Client: The target is an RHS repeat protein from Comamonas, possibly a single domain of it: MAIQDDITDYFGLELPYAGNPLEVDVERLRALGRAVDNALNDLRELIDTKAEAQAVDGALDALQKAINDMGAARVQSVNGKAGVNITLARADLKLGPANGPSTTSIAYDTSGRVSVVTEMLDAKQAVTVISYDAAGNVKTVVTTYDGRKRTETMTYNNGRLESTTATEEGV

My starting design is a 70-residue minibinder: MKSRYQVLVLVPVGGWRTVIPVIVEMDDDEAAPGVVIELPGGIRVIPNRRADEDNPRPVFTLDELLELLA

How does it sit?

Consultant: Its strands and loops lie against target strands and loops. Binder Trp16 nestles among target Pro97, Thr143, Arg148, Lys149 and Arg150, while binder Leu8, Val19 and Ile46 meet nonpolar side chains. Every structure and binding effect here is computed, not measured.

Client: The first candidate makes Leu10→Phe and Arg17→Glu. Leu10 grazes target Val117, and Arg17 forms a salt bridge with target Glu119.

Consultant: The pair is predicted to be advantageous and becomes the incumbent. Phe10 brushes target Val117, Thr128 and Ile130. Glu17 rests on target Ala98 and hydrogen-bonds through its backbone to target Arg150. These gains may offset its like charge near Glu119, but neither substitution can be credited alone.

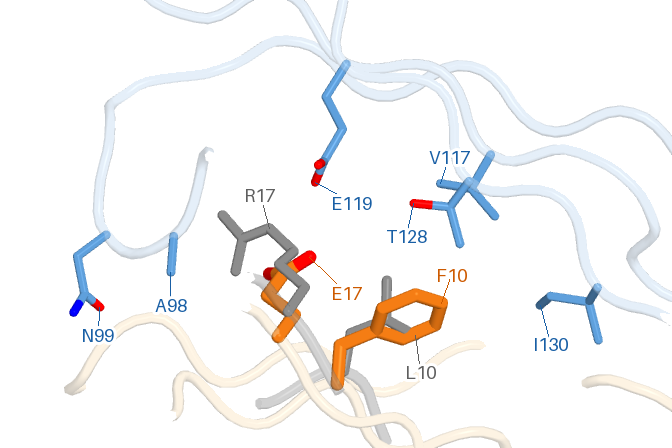
Arg17→Glu and Leu10→Phe by target Ala98, Val117, Glu119 and Ile130, with old side chains gray, new ones orange and target residues blue. Here and below, any dashes link polar atoms that lie close in one sampled model; the discussion ignores those that don't recur across predictions.

Client: What about Pro12→Leu? The proline lies against target Asn99.

Consultant: It is predicted to be tolerated, with no real gain, so the incumbent stays. Leu12 leans on target Pro97 instead, apparently an even trade.

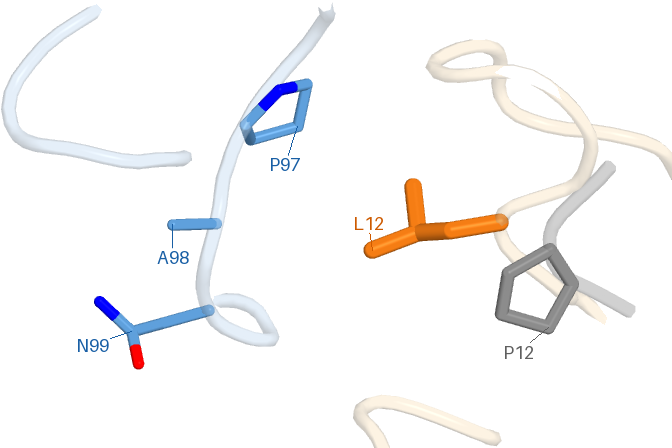
Pro12→Leu beside target Pro97, Ala98 and Asn99.

Client: And Leu8→Thr, where the leucine packs against target Val114?

Consultant: Predicted affinity is far lower, and no reliable binding arrangement emerges. Threonine is shorter and more polar, so it probably covers this nonpolar patch poorly.

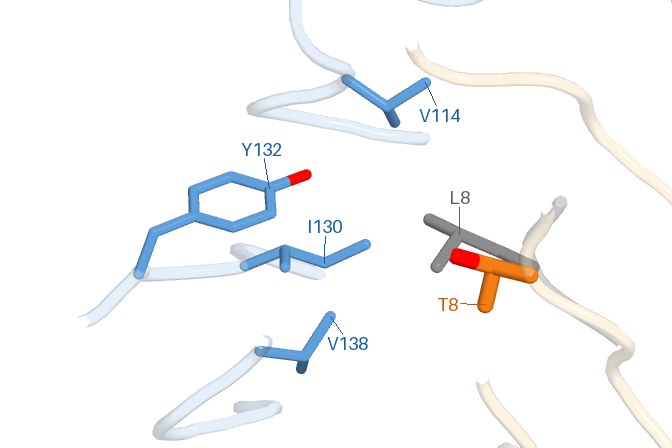
Leu8→Thr, overlaid on the earlier design's pose, near target Val114, Ile130, Tyr132 and Val138.

Client: Take Val36→Tyr with Arg44→Phe. Val36 skims target Thr104 and Ile106; Arg44 hydrogen-bonds to Thr104 and pairs with target Glu119.

Consultant: Together they are predicted to be severely damaging, leaving the binder's placement uncertain. Phenylalanine can make neither polar interaction, and tyrosine may crowd its site. Either could be responsible.

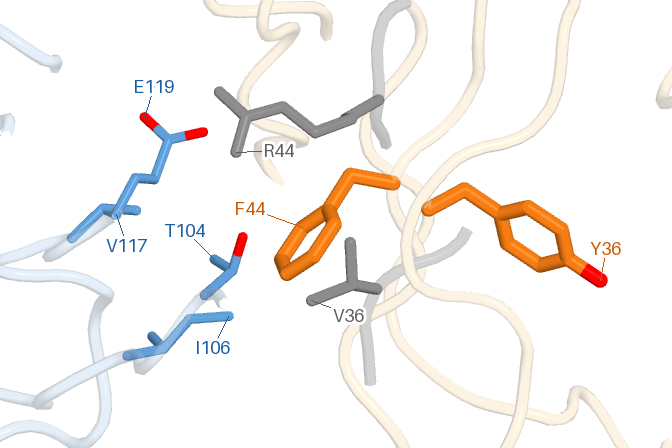
Arg44→Phe and Val36→Tyr near target Thr104, Ile106, Val117 and Glu119.

Client: How about Gly34→Ser and Arg57→Lys? The glycine backbone hydrogen-bonds to target Tyr108, and Arg57 sits near the like-charged target Arg160.

Consultant: Predicted affinity is lower. Ser34 only grazes target Ile106 and Tyr108, without the hydrogen bond, and Lys57 scarcely meets Arg160. The loop may need glycine's flexibility, though the pairing leaves that open.

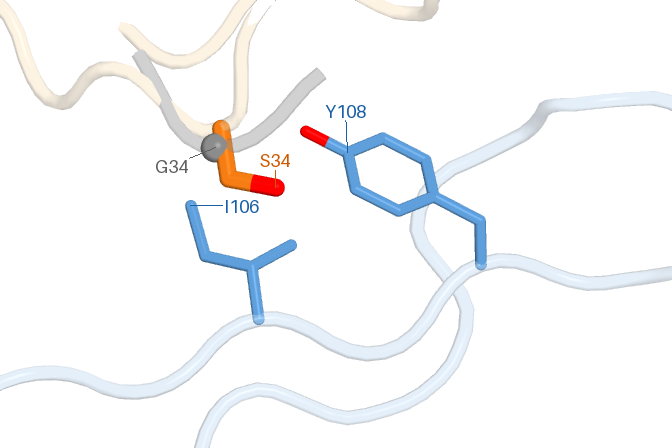
Gly34→Ser beside target Ile106 and Tyr108.

Client: Consider Val19→Leu with Asn48→Trp. Val19 rests on target Val141; Asn48 hydrogen-bonds to target Tyr132 and the backbone of target Val114.

Consultant: This candidate is predicted to be highly damaging, and has no dependable pose. Both side chains grow, so crowding at either site is plausible, as is the loss of the asparagine's bonds.

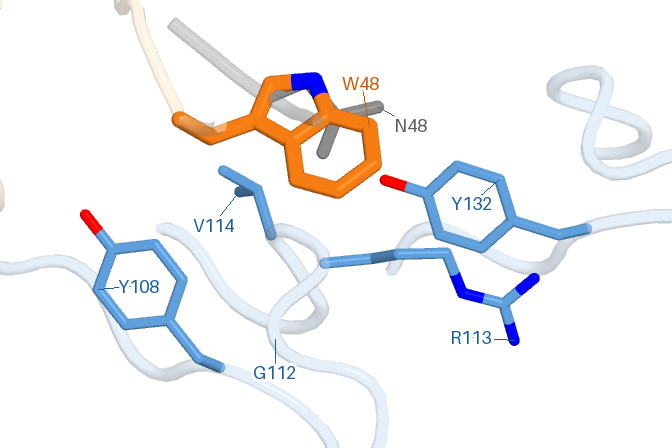
Asn48→Trp among target Tyr108, Arg113, Val114 and Tyr132.

Client: What if the proline against target Asn99 gets Pro12→Lys?

Consultant: Predicted affinity comes out lower. Lys12 packs against target Ala98 and Asn99 and even forms a salt bridge with target Glu119, while binder Trp16 loses contact with target Lys149. The contacts offer no clear explanation; an added salt bridge does not guarantee a gain.

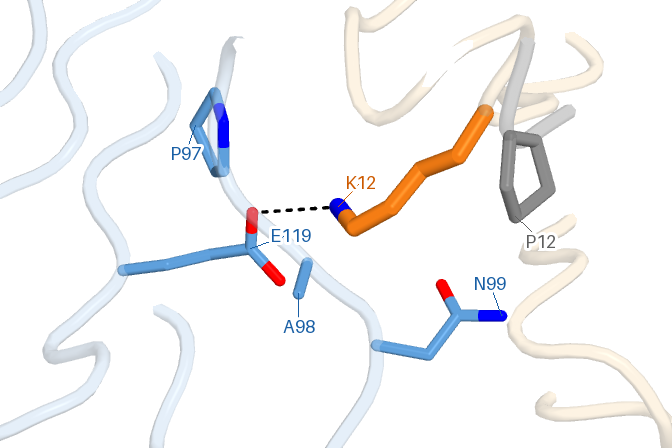
Pro12→Lys near target Ala98, Asn99 and Glu119.

Client: And Asn48→Ser, at the residue bonded to target Val114 and Tyr132?

Consultant: It is predicted to be tolerated, about level with the incumbent, which stays. Ser48 keeps the packing and backbone hydrogen bond with Val114 but loses Tyr132, suggesting that the tyrosine bond is dispensable.

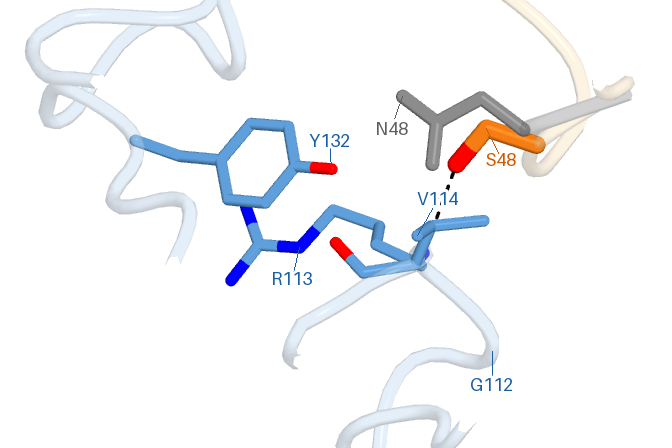
Asn48→Ser beside target Arg113, Val114 and Tyr132.

Client: Now Val35→Ala and Arg44→Ala. Val35 lightly touches target Ile106, and Arg44 engages target Thr104 and Glu119.

Consultant: The combination is predicted to be damaging, with no trustworthy pose. Both candidates that remove the charge at 44 fare poorly, hinting that it matters, although each carries a second substitution.

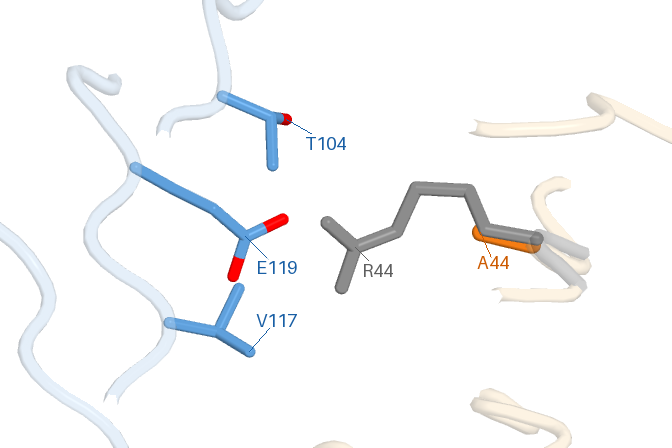
Arg44→Ala near target Thr104, Val117 and Glu119.

Client: What of Arg44→Lys with Arg57→Ser? Those arginines face target Thr104 and Glu119, and target Arg160, respectively.

Consultant: Predicted affinity is higher, making this the incumbent. Lys44 retains the salt bridge and the Thr104 hydrogen bond, and adds one to target Ser102. Ser57 just brushes Arg160, without the like charge. Better bonding, less repulsion or both could account for it.

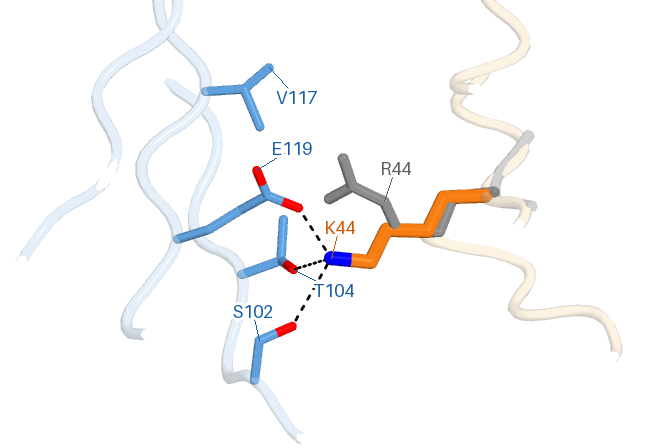
Arg44→Lys with target Ser102, Thr104, Val117 and Glu119.

Client: Take Phe10→Met and Gly14→Ala. Phe10 skims target Val117, Thr128 and Ile130, and Gly14 skims target Leu95.

Consultant: They are predicted to be damaging. Met10 packs against Val117 and Thr128, and Ala14 grazes target Leu95 and Gly96, but binder Gly15 loses its backbone hydrogen bond to target Ala98. A disturbed loop may outweigh the closer packing.

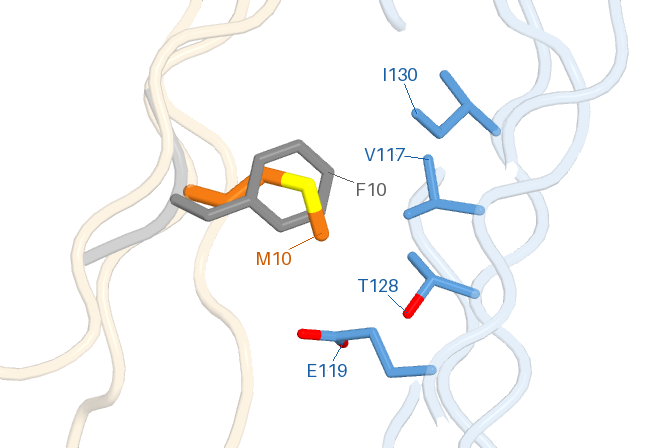
Phe10→Met near target Val117, Thr128 and Ile130.

Client: How do Gln6→Glu and Val19→Ala fare? Gln6 brushes target Tyr132, Gly136 and Val138; Val19 sits on target Val141.

Consultant: Predicted affinity is much lower. Glu6 brushes only Val138, while Ala19 still meets Val141. Alanine may fill the space less well, or the new charge may be unwelcome beside nonpolar surface; the contacts cannot settle it.

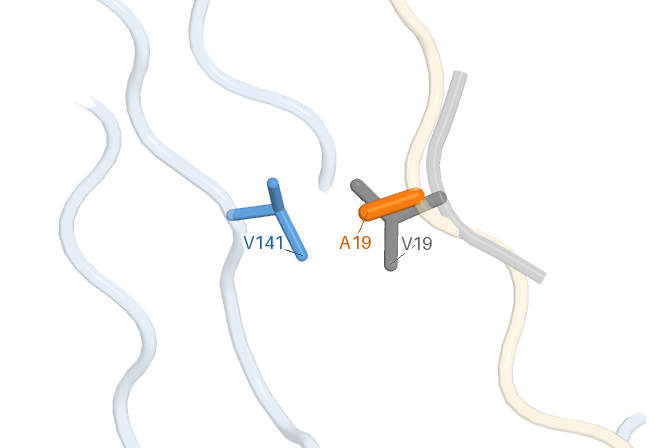
Val19→Ala against target Val141.

Client: And Val13→Asp? That valine has no lasting contact with the target.

Consultant: It is predicted to be advantageous, and the candidate takes over as incumbent. Asp13 forms a salt bridge with target Arg150, and binder Thr18 gains a hydrogen bond to the same arginine. As this substitution comes alone, it earns the credit, most likely through charge pairing.

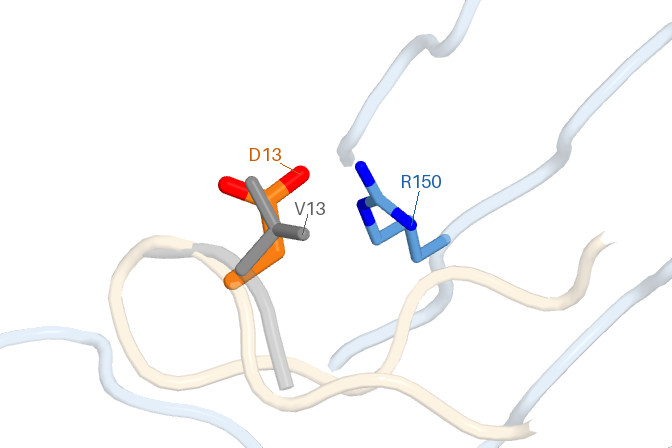
Val13→Asp beside target Arg150.

Client: Consider Leu8→Met and Gly14→Trp. Leu8 packs against target Val114 and Ile130, while Gly14 hardly reaches target Leu95.

Consultant: Here predicted affinity is lower. Met8 keeps Ile130 but exchanges Val114 for target Val138. Trp14 settles on Leu95, yet binder Gly15 loses its backbone bonds to target Gly96 and Ala98. This echoes the Ala14 candidate, so a side chain at 14 may distort the loop, though neither case isolates it.

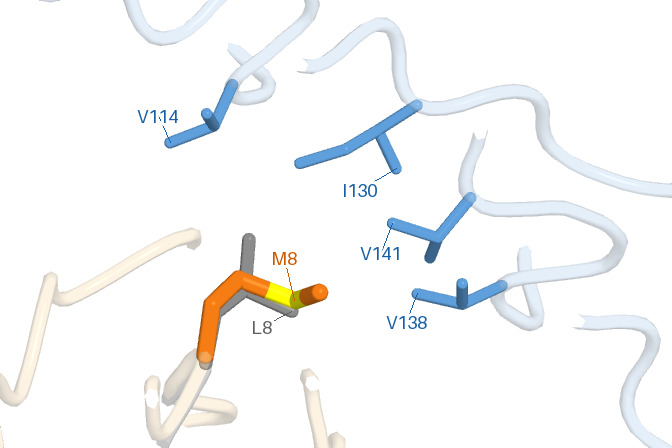
Leu8→Met among target Val114, Ile130, Val138 and Val141.

Client: What about Glu17→Asp with Pro21→Tyr? Glu17 touches target Ala98 and bonds through its backbone to target Arg150; Pro21 lies on target Val138 and Leu161.

Consultant: The pair is predicted to be very damaging, and no convincing pose results. Tyrosine may be too large for proline's niche, or aspartate may suit the strand less well.

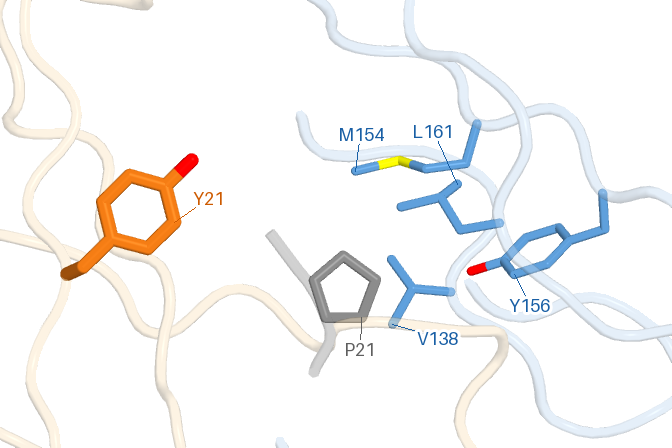
Pro21→Tyr, overlaid on the earlier design's pose, near target Val138, Met154, Tyr156 and Leu161.

Client: Which design comes out best overall?

Consultant: The incumbent carrying Leu10→Phe, Val13→Asp, Arg17→Glu, Arg44→Lys and Arg57→Ser. Its predicted affinity is far higher than the starting design's, and its interface is modelled with confidence.

Its sequence is: MKSRYQVLVFVPDGGWETVIPVIVEMDDDEAAPGVVIELPGGIKVIPNRRADEDNPSPVFTLDELLELLA

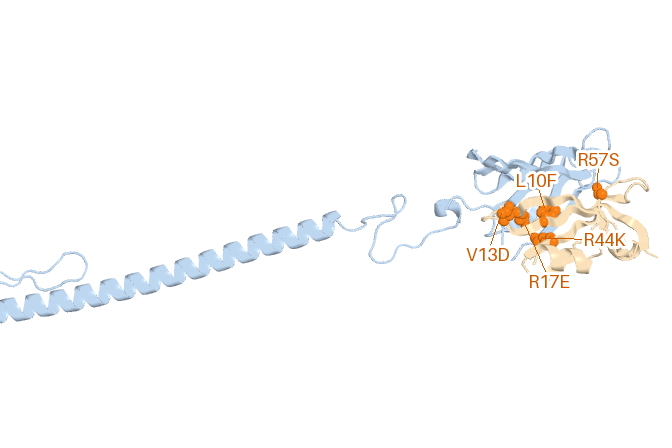
The whole final complex, with the target pale blue, the binder pale orange and side chains that differ from the start as orange spheres.

Client: So what does this target want from a binder?

Consultant: The predictions favor nonpolar cover for its strands: binder Leu8 on target Val114 and Ile130, Phe10 and Ile46 on target Val117, Val19 on target Val141, and Pro21 on target Val138 and Leu161. Binder Trp16 sits in an extensive cradle throughout, though it is never varied.

They also favor well-placed charges, with an acid at binder 13 for target Arg150 and a lysine at binder 44 for target Glu119, Ser102 and Thr104. A small polar residue at binder 48 suits the backbone of target Val114. Glycines at binder 14, 15 and 34 seem to preserve the loops' backbone hydrogen bonds.

Avoid threonine at binder 8 and lysine at 12. With less certainty, because the evidence comes from paired substitutions, avoid removing the charge at 44, resizing Val19, or placing bulky aromatics at 14, 21, 36 and 48.